# Reshaping a minibinder against a Cthe-2314-like HEPN protein

The target was a Cthe-2314-like HEPN domain-containing protein from Alphaproteobacteria.

Target sequence: MQTLSNNGLTAHQDFPVAPYEAVHAKVRSYWSQVDSYDQYTGAWNALAYRFHGAIDAGAIFQKSLNQFGPHPGPHQRYQQEEALFNFFSNGFAAFEAMFYGLFAVGSFIDPQAFPLTTPQEQQRVSPVRTADAFSGAFVNDPILDAFTKLFADPSYQRWRAMRNVLTHRAAPGRRVFVGIGKDDAPAVEWKLNDQPLDNALVTAYQRELAVLILDMLLAFQRFLNTRI

Starting binder: MSEELKEVKERVLKKLEKMKESGLISEEEFKDFVEQLDEILKVVEEIGIDENIYLAFDSYPIPGKIKVAIVPKPGER

Modelled complex:
């Protein structure tokens, strides 16, 4: 059981503790005196908190499906939908927090390429804008390939698509099927973006989240190692 | 209505009653389905009674009258 040095959170086994801690140790060692250091520390806390928020919401969803099934009464349907919304919202927010942290560290190295002083500048930070800033400031660095790989990854694209639908649209309904045959039980479909909303989905998306964050943190750890 | 269609109707009604009693569908969804059932089963008879025929509707916790559709077995496309 590992606790994170920056916030004391007990890490889930899927959380990429080693590169997370290694990046934090280097950033703290080199730039803890910079005026905007709190921009980075806030983002690094959020990365851990949102990842674990996704894990917790996924567990609530799976527990509810196991206990009540995929077509319970209205109250449990609401609870299942809320857990699923929280899972995708927190999981993708972990990606966004990670990129904000990368942008903040970029601002410690090259403030002009990574503007982060005003609230408006802070609000503009996004995964794509972060990758663009790195491309301009650190030409030919291997981290640029890591950004390209992440954005092209079907798992990342599915994560973003699921979060966008759940955040910006109404909750998906459930379709009930009653067969006219003799021995049929009713069937239920509950889908979003042609994917069944079930325990396997949450398990797969959680695994994908962990792998994608791990890979990006390893790339960033390597980026920092070549510069300090 | 044919004997075969009467047996289909009885089976569907029994399934719907069990779903209502177990809470899988609401009282209003049950009533809405039953109101449509005779008309839907006339179309099923015209198509030809087949165990791969399913009757489907979208179930939301949001108020609204359901519309029942005739569809193939779920998972077949």
């Amino acid at each position: 059981m590992q606790t994170l040095s920056n916030n004391g959170l007990t890490a889930h086994q899927d959380f990429p503790v080693a590169p997370y801690e290694a990046v934090h140790a280097k950033v703290r060692s080199y730039w803890s005196q910079v005026d905007s250091y709190d921009q980075y520390t806030g983002a690094w806390n959020a990365l851990a908190y949102r990842f674990h928020g996704a894990i917790d919401a996924g567990a609530i969803f799976q527990k509810s499906l196991n206990q009540f099934g995929p077509h319970p009464g209205p109250h449990q349907r609401y609870q299942q939908e809320e857990a699923l919304f929280n899972f995708f919202s927190n999981g993708f927010a972990a990606f966004e927090a990670m990129f904000y942290g990368l942008f903040a560290v970029g601002s410690f190295i090259d403030p002009q390429a990574f503007p982060l002083t005003t609230p408006q500048e802070q609000q503009r930070v996004s995964p794509v804008r972060t990758a663009d800033a790195f491309s301009g400031a650190f030409v030919n660095d291997p981290i640029l390939d890591a950004f390209t790989k992440l954005f092209a990854d079907p798992s990342y694209q599915r994560w973003r698509a699921m979060r966008n639908v759940l955040t910006h649209r109404a909750a998906p309904g459930r379709r009930v099927f009653v067969g006219i045959g003799k021995d049929d039980a009713p069937a239920v479909e509950w889908k979003l973006n042609d994917q069944p909303l079930d325990n396997a989905l949450v398990t797969a998306y959680q695994r994908e989240l962990a792998v994608l964050i791990l890979d990006m943190l390893l790339a960033f750890q390597r980026f920092l190692n070549t510069r300090i | 209505m044919s004997e075969e269609l009467k047996e289909v109707k009885e089976r569907v009604l029994k399934k719907l009653e069990k779903m209502k009693e177990s809470g899988l569908i609401s009282e209003e969804e049950f009533k809405d389905f039953v109101e449509q059932l005779d008309e839907i089963l006339k179309v099923v008879e015209e198509i030809g009674i087949d165990e791969n025929i399913y009757l489907a509707f979208d179930s939301y916790p949001i108020p609204g009258k359901i519309k029942v559709a005739i569809v193939p077995k779920p998972g077949e496309r």

Every structure and change in binding described here was computed rather than measured.

## The binder's loop at 24 and strand at 58

The first step changed binder Leu24 to Met, in a loop where leucine rested against target His71. Predicted affinity held level, and the leucine stayed. Methionine met the same histidine, suggesting that either hydrophobic side chain could serve.

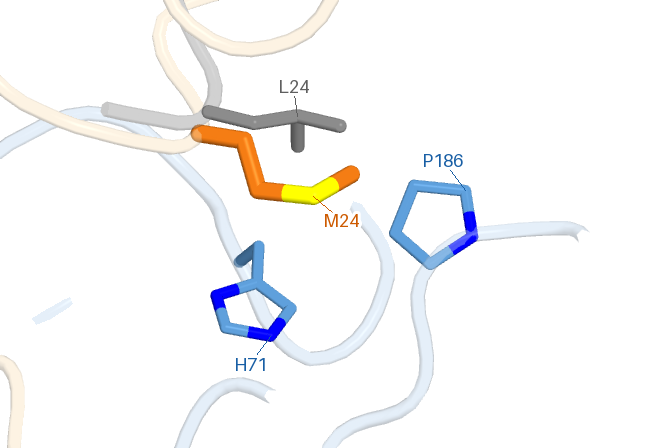
Binder Leu24 (gray) to Met (orange), with target His71 and Pro186 in blue. Here and below, any dashes link polar atoms that lie close in one sampled model; the description keeps to bonds found in a majority of the models.

Next came Asp58 to Arg in the binder's first strand, where aspartate formed a salt bridge with target Arg175. The variant was predicted to bind more tightly and became the working design. Arginine hydrogen-bonded to the backbone of target Gly173, and binder Pro61 settled against target Pro74 and Arg77. These gains apparently outweighed trading a salt bridge for two neighboring positive charges.

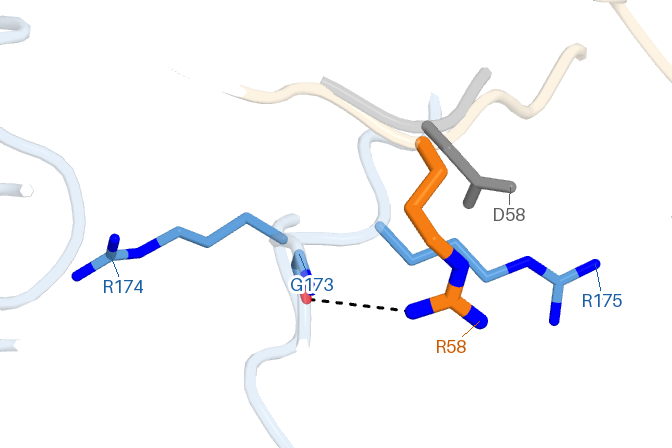
Binder Asp58 to Arg, with target Gly173, Arg174 and Arg175.

## The binder's first helix and first strand

Binder Val8 to Arg and Ile53 to Tyr were tried together. Both original residues leaned on target Ile180, and Ile53 also paired with its backbone. Predicted binding was little changed, so neither was kept. Both new residues only grazed Ile180, and the contacts did not explain why that cost so little.

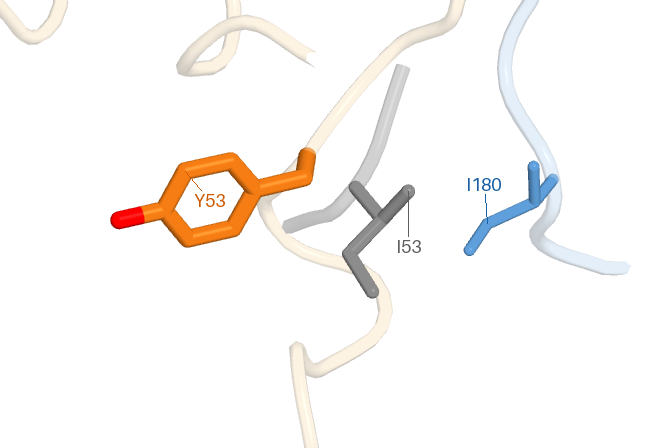
Binder Ile53 to Tyr, with target Ile180.

The following step combined binder Phe57 to Trp with Arg58 to Ile. Phenylalanine had touched target Val176 and paired with its backbone, while arginine had bonded to target Gly173. Predicted affinity rose, and both replacements entered the working design. Tryptophan preserved the Val176 contacts and reached target Val178, and isoleucine lay against target Gly173 and Arg175. Broader hydrophobic contact and relief of charge repulsion may both have helped, but their shares could not be separated.

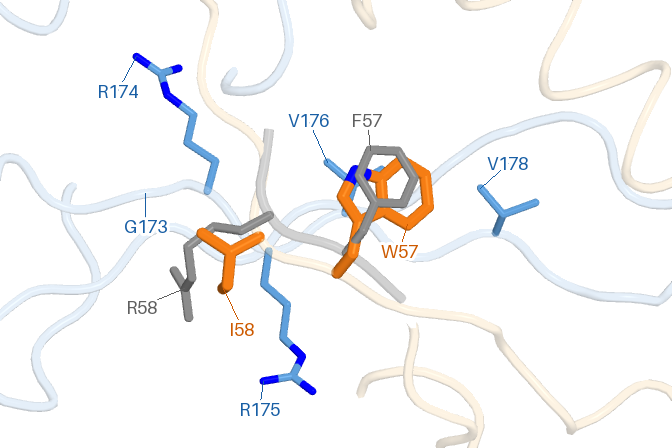
Binder Phe57 to Trp and Arg58 to Ile, with target Gly173, Arg175, Val176 and Val178.

Binder Met19 to Leu altered a helix residue that touched target Val178. The result was a comparable predicted binder, and methionine remained. Leucine only brushed target Val178 and Pro186, a loss perhaps offset by a hydrogen bond from the backbone of binder Leu24 to target Arg77.

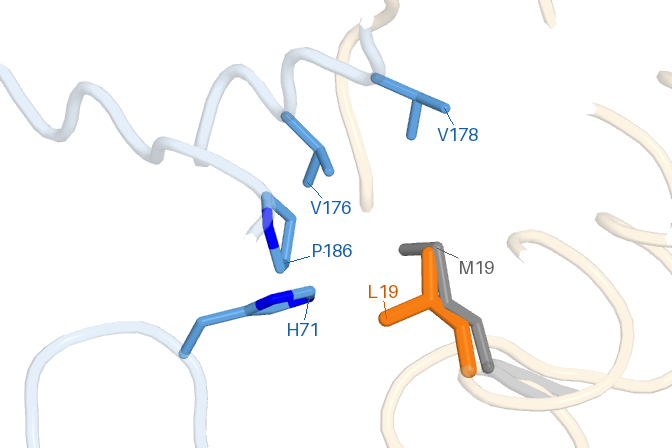
Binder Met19 to Leu, with target Val178 and Pro186.

## Around target Gly173 and Arg77

Binder Arg11 to Phe was paired with Tyr60 to Asp. Arginine had hydrogen-bonded to the target backbone at Ile180 and Gly181, and tyrosine at Ala171 and Gly173. The pair was predicted to bind more weakly and was dropped. Phenylalanine still touched target Gly181 and Lys182, but aspartate made almost no contact, and both sets of hydrogen bonds vanished. From this step alone, either loss could have been responsible.

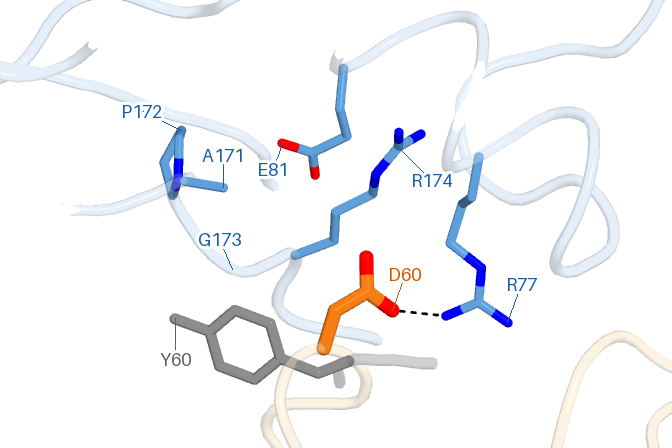
Binder Tyr60 to Asp, with target Arg77, Ala171, Pro172 and Gly173.

Binder Ser59 to Ala changed a strand residue that hydrogen-bonded to target Arg77 and paired with the backbone of target Arg174. Predicted affinity fell, so serine stayed. Alanine kept the backbone pairing but lost the bonds to Arg77, and neighboring binder Tyr60 lost its bonds to the target backbone. The serine hydroxyl may have helped position this whole stretch.

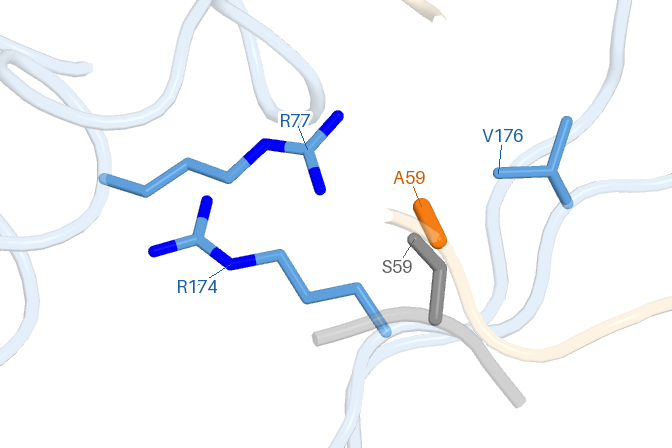
Binder Ser59 to Ala, with target Arg77, Arg174 and Val176.

## Around target Phe177

The binder's own Pro74, in a loop, rested on target Phe177 and Ala187. Changing Pro74 to Ile left predicted affinity about where it was, and proline was retained. Isoleucine found no lasting partner on the target, which suggested that this loop contact contributed little by itself.

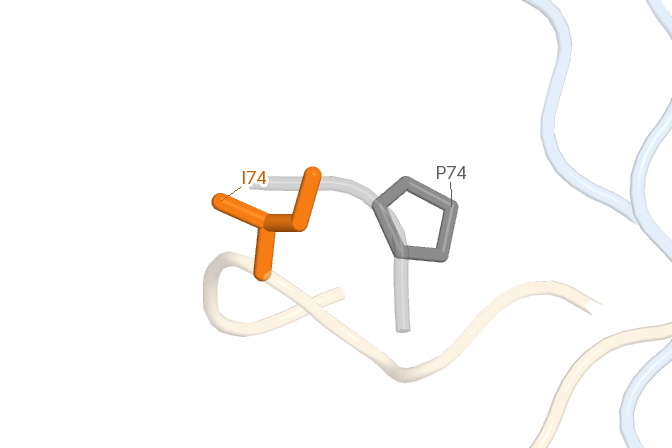
Binder Pro74 to Ile, with the old binder laid onto the new pose and no target residue near enough to draw.

Binder Tyr54 to Trp enlarged a strand residue lying along target Phe177, Val178 and Gly179. By the model, the variant was about as likely to bind, and it was not adopted. Tryptophan kept those contacts and added target Asp184, so the site seemed to accept either aromatic side chain.

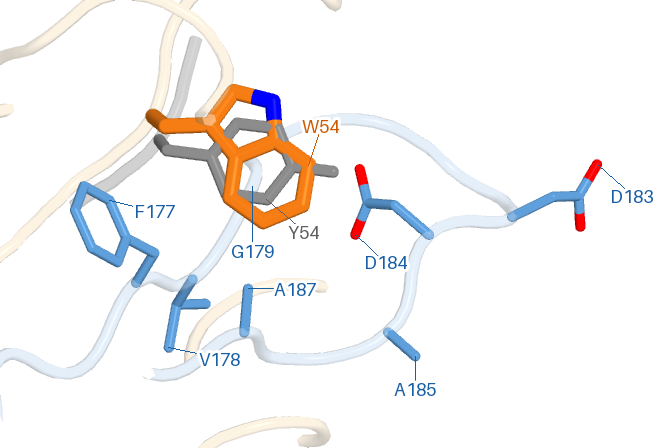
Binder Tyr54 to Trp, with target Phe177, Val178, Gly179 and Asp184.

Binder Ala56 to Leu came with Pro74 to Asn. Both old residues touched target Phe177, and alanine also met target Arg175. This made a much poorer predicted binder, which was discarded. Leucine kept alanine's partners, asparagine had no stable contact, and binder Leu24 left target His71 and Pro72 for Val188. Since losing the proline contact had been tolerated before, crowding by leucine was a plausible cause, although an effect of asparagine could not be excluded.

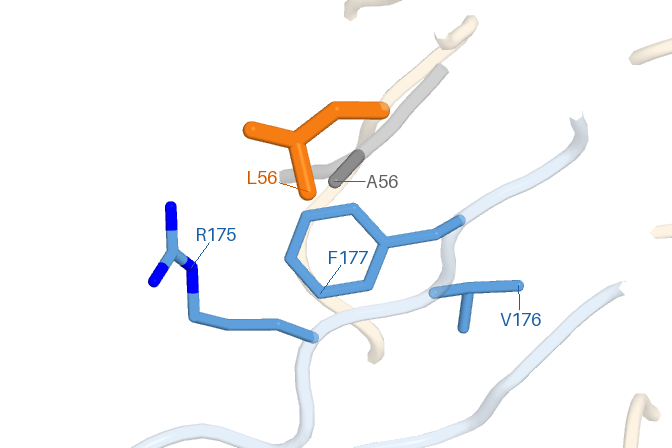
Binder Ala56 to Leu, with target Arg175, Val176 and Phe177.

## The target loop at Gly181

The next step joined binder Arg11 to Gln with Ile58 to Phe. Arginine had bonded to the backbone of target Ile180 and Gly181, and isoleucine had touched target Gly173 and Arg175. The model rated this variant less likely to bind, and neither replacement was kept. Glutamine touched only target Lys182. Phenylalanine kept isoleucine's partners, but binder Tyr60 lost hold of target Ala171 and Pro172. Either reduced contact at 11 or disturbance from the ring at 58 might have explained the decline.

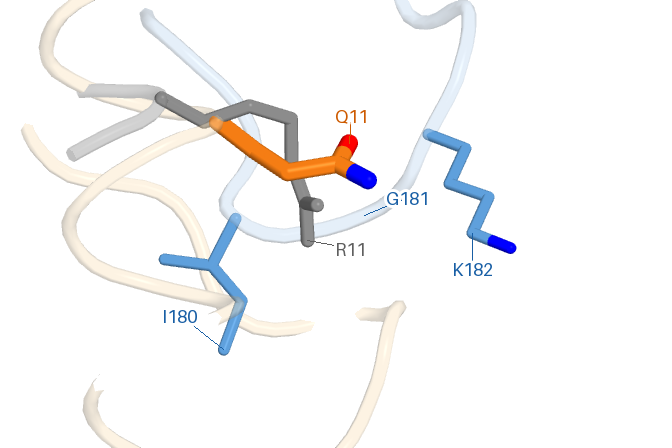
Binder Arg11 to Gln, with target Ile180, Gly181 and Lys182.

Binder Arg11 to Phe was then tried alone, against the same target loop. Predicted affinity scarcely moved, and arginine stayed. The ring lay along target Ile180 through Asp183, and its packing, with new contacts from other binder residues, may have compensated for the missing hydrogen bonds. This pointed to Tyr60 to Asp as the likelier cause of the earlier pair's decline.

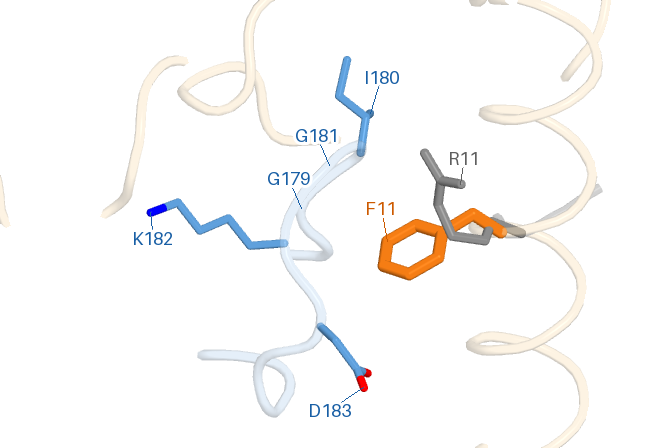
Binder Arg11 to Phe, with target Ile180, Gly181, Lys182 and Asp183.

## The target helix at Arg77 and Tyr78

Binder Met19 to Val accompanied Tyr60 to Arg. Methionine had touched target Val178, and tyrosine had engaged target Ala171 through Gly173. The combination was a better predicted binder and became the working design. Valine met target Pro186, while arginine kept a hydrogen bond to the Ala171 backbone. Binder Gly23 and Leu24 gained contacts with target Arg77 as binder Ser59 let go of it, and binder Pro61 reached target Tyr78. A better fit against this helix may have driven the gain, though neither replacement was tested alone.

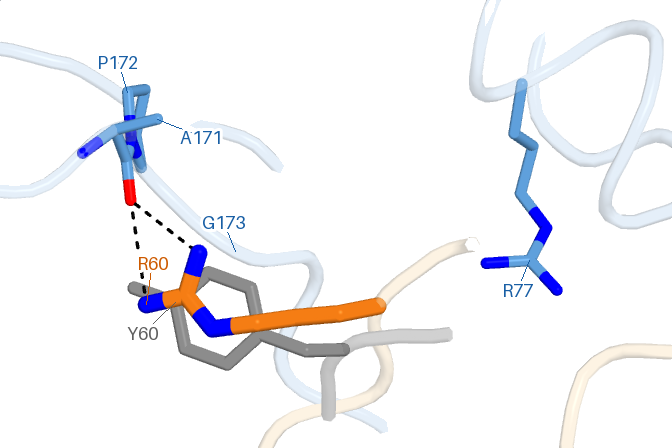
Binder Tyr60 to Arg, with target Arg77, Ala171, Pro172 and Gly173.

Binder Ser59 to Asp followed, at a serine now making only its backbone pairing with target Arg174. Predicted affinity fell sharply, and serine was retained. Aspartate preserved the pairing and formed a salt bridge with target Arg77, but the newly gained helix contacts of binder Gly23, Leu24 and Pro61 disappeared. Together with the alanine result, this suggested a site suited to a small, neutral, polar side chain.

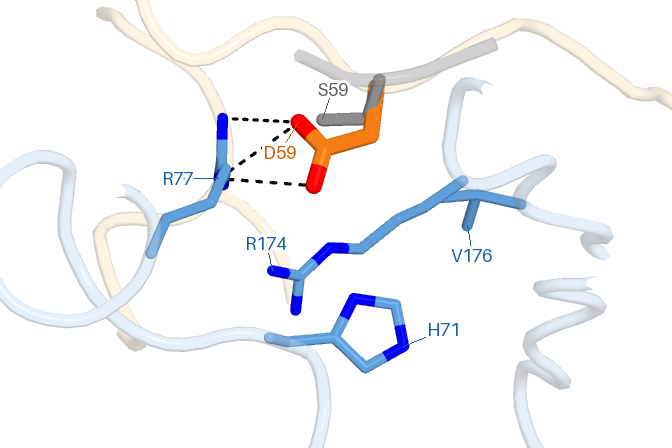
Binder Ser59 to Asp, with target His71, Arg77 and Arg174.

Binder Pro61 to Ser was combined with binder Pro74 to Val. The first proline had nestled against target Pro74, Arg77, Tyr78 and Glu81, and the second against target Phe177. The variant was predicted to bind far more weakly and was set aside. Serine only skimmed the helix, valine held no steady contact, and binder Gly23, Leu24 and Ile62 lost their helix contacts too. Given the earlier tolerance of isoleucine at binder position 74, losing the rigid, well-packed Pro61 was the likelier cause, though it was not isolated.

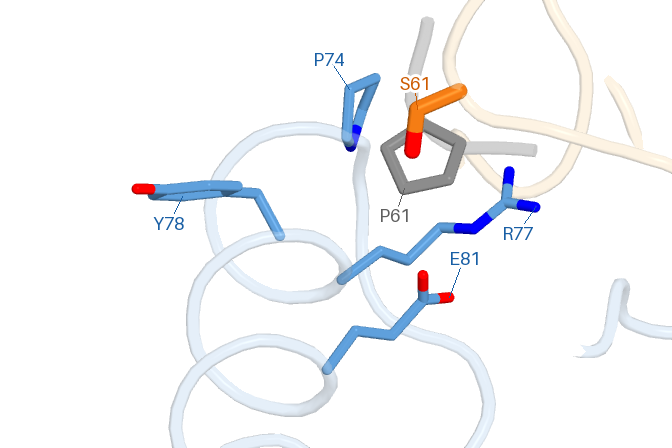
Binder Pro61 to Ser, with target Pro74, Arg77, Tyr78 and Glu81.

## The whole interface

The best design carried Met19 to Val, Phe57 to Trp, Asp58 to Ile (by way of Arg) and Tyr60 to Arg. It was predicted to bind far more tightly than the starting binder, with a confidently modelled interface.

Final binder: MSEELKEVKERVLKKLEKVKESGLISEEEFKDFVEQLDEILKVVEEIGIDENIYLAWISRPIPGKIKVAIVPKPGER

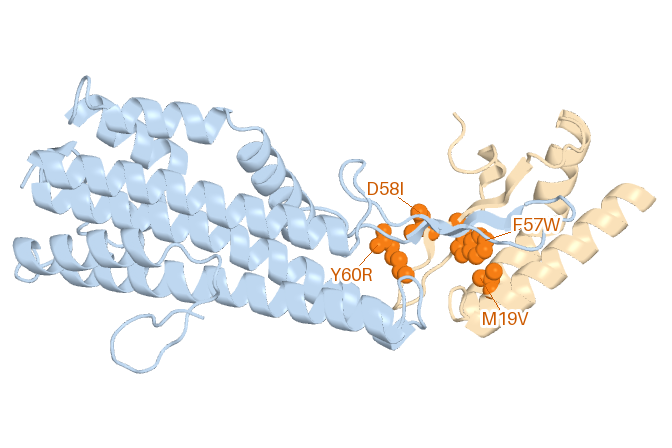
The final complex, with the target pale blue, the binder pale orange and side chains that differ from the start as orange spheres.

The predictions favored a binder strand, residues 53 to 59, paired backbone to backbone with target Arg174 through Ile180. Along it, they supported an aromatic residue at 54, a small one at 56, tryptophan with isoleucine at 57 and 58, and serine at 59. Beyond the strand, they favored binder Arg60 together with Val19, and Pro61 seated against the target helix. Binder positions 11, 19, 24 and 74 each tolerated a hydrophobic replacement made alone.

The predictions argued against alanine or aspartate at binder position 59 and, less certainly because the replacements were paired, against leucine at 56, phenylalanine at 58 with glutamine at 11, aspartate at 60 and serine at 61. Despite the target's arginines, they favored close packing and hydrogen bonds to its backbone over the salt bridges offered by aspartate at 58 or 59.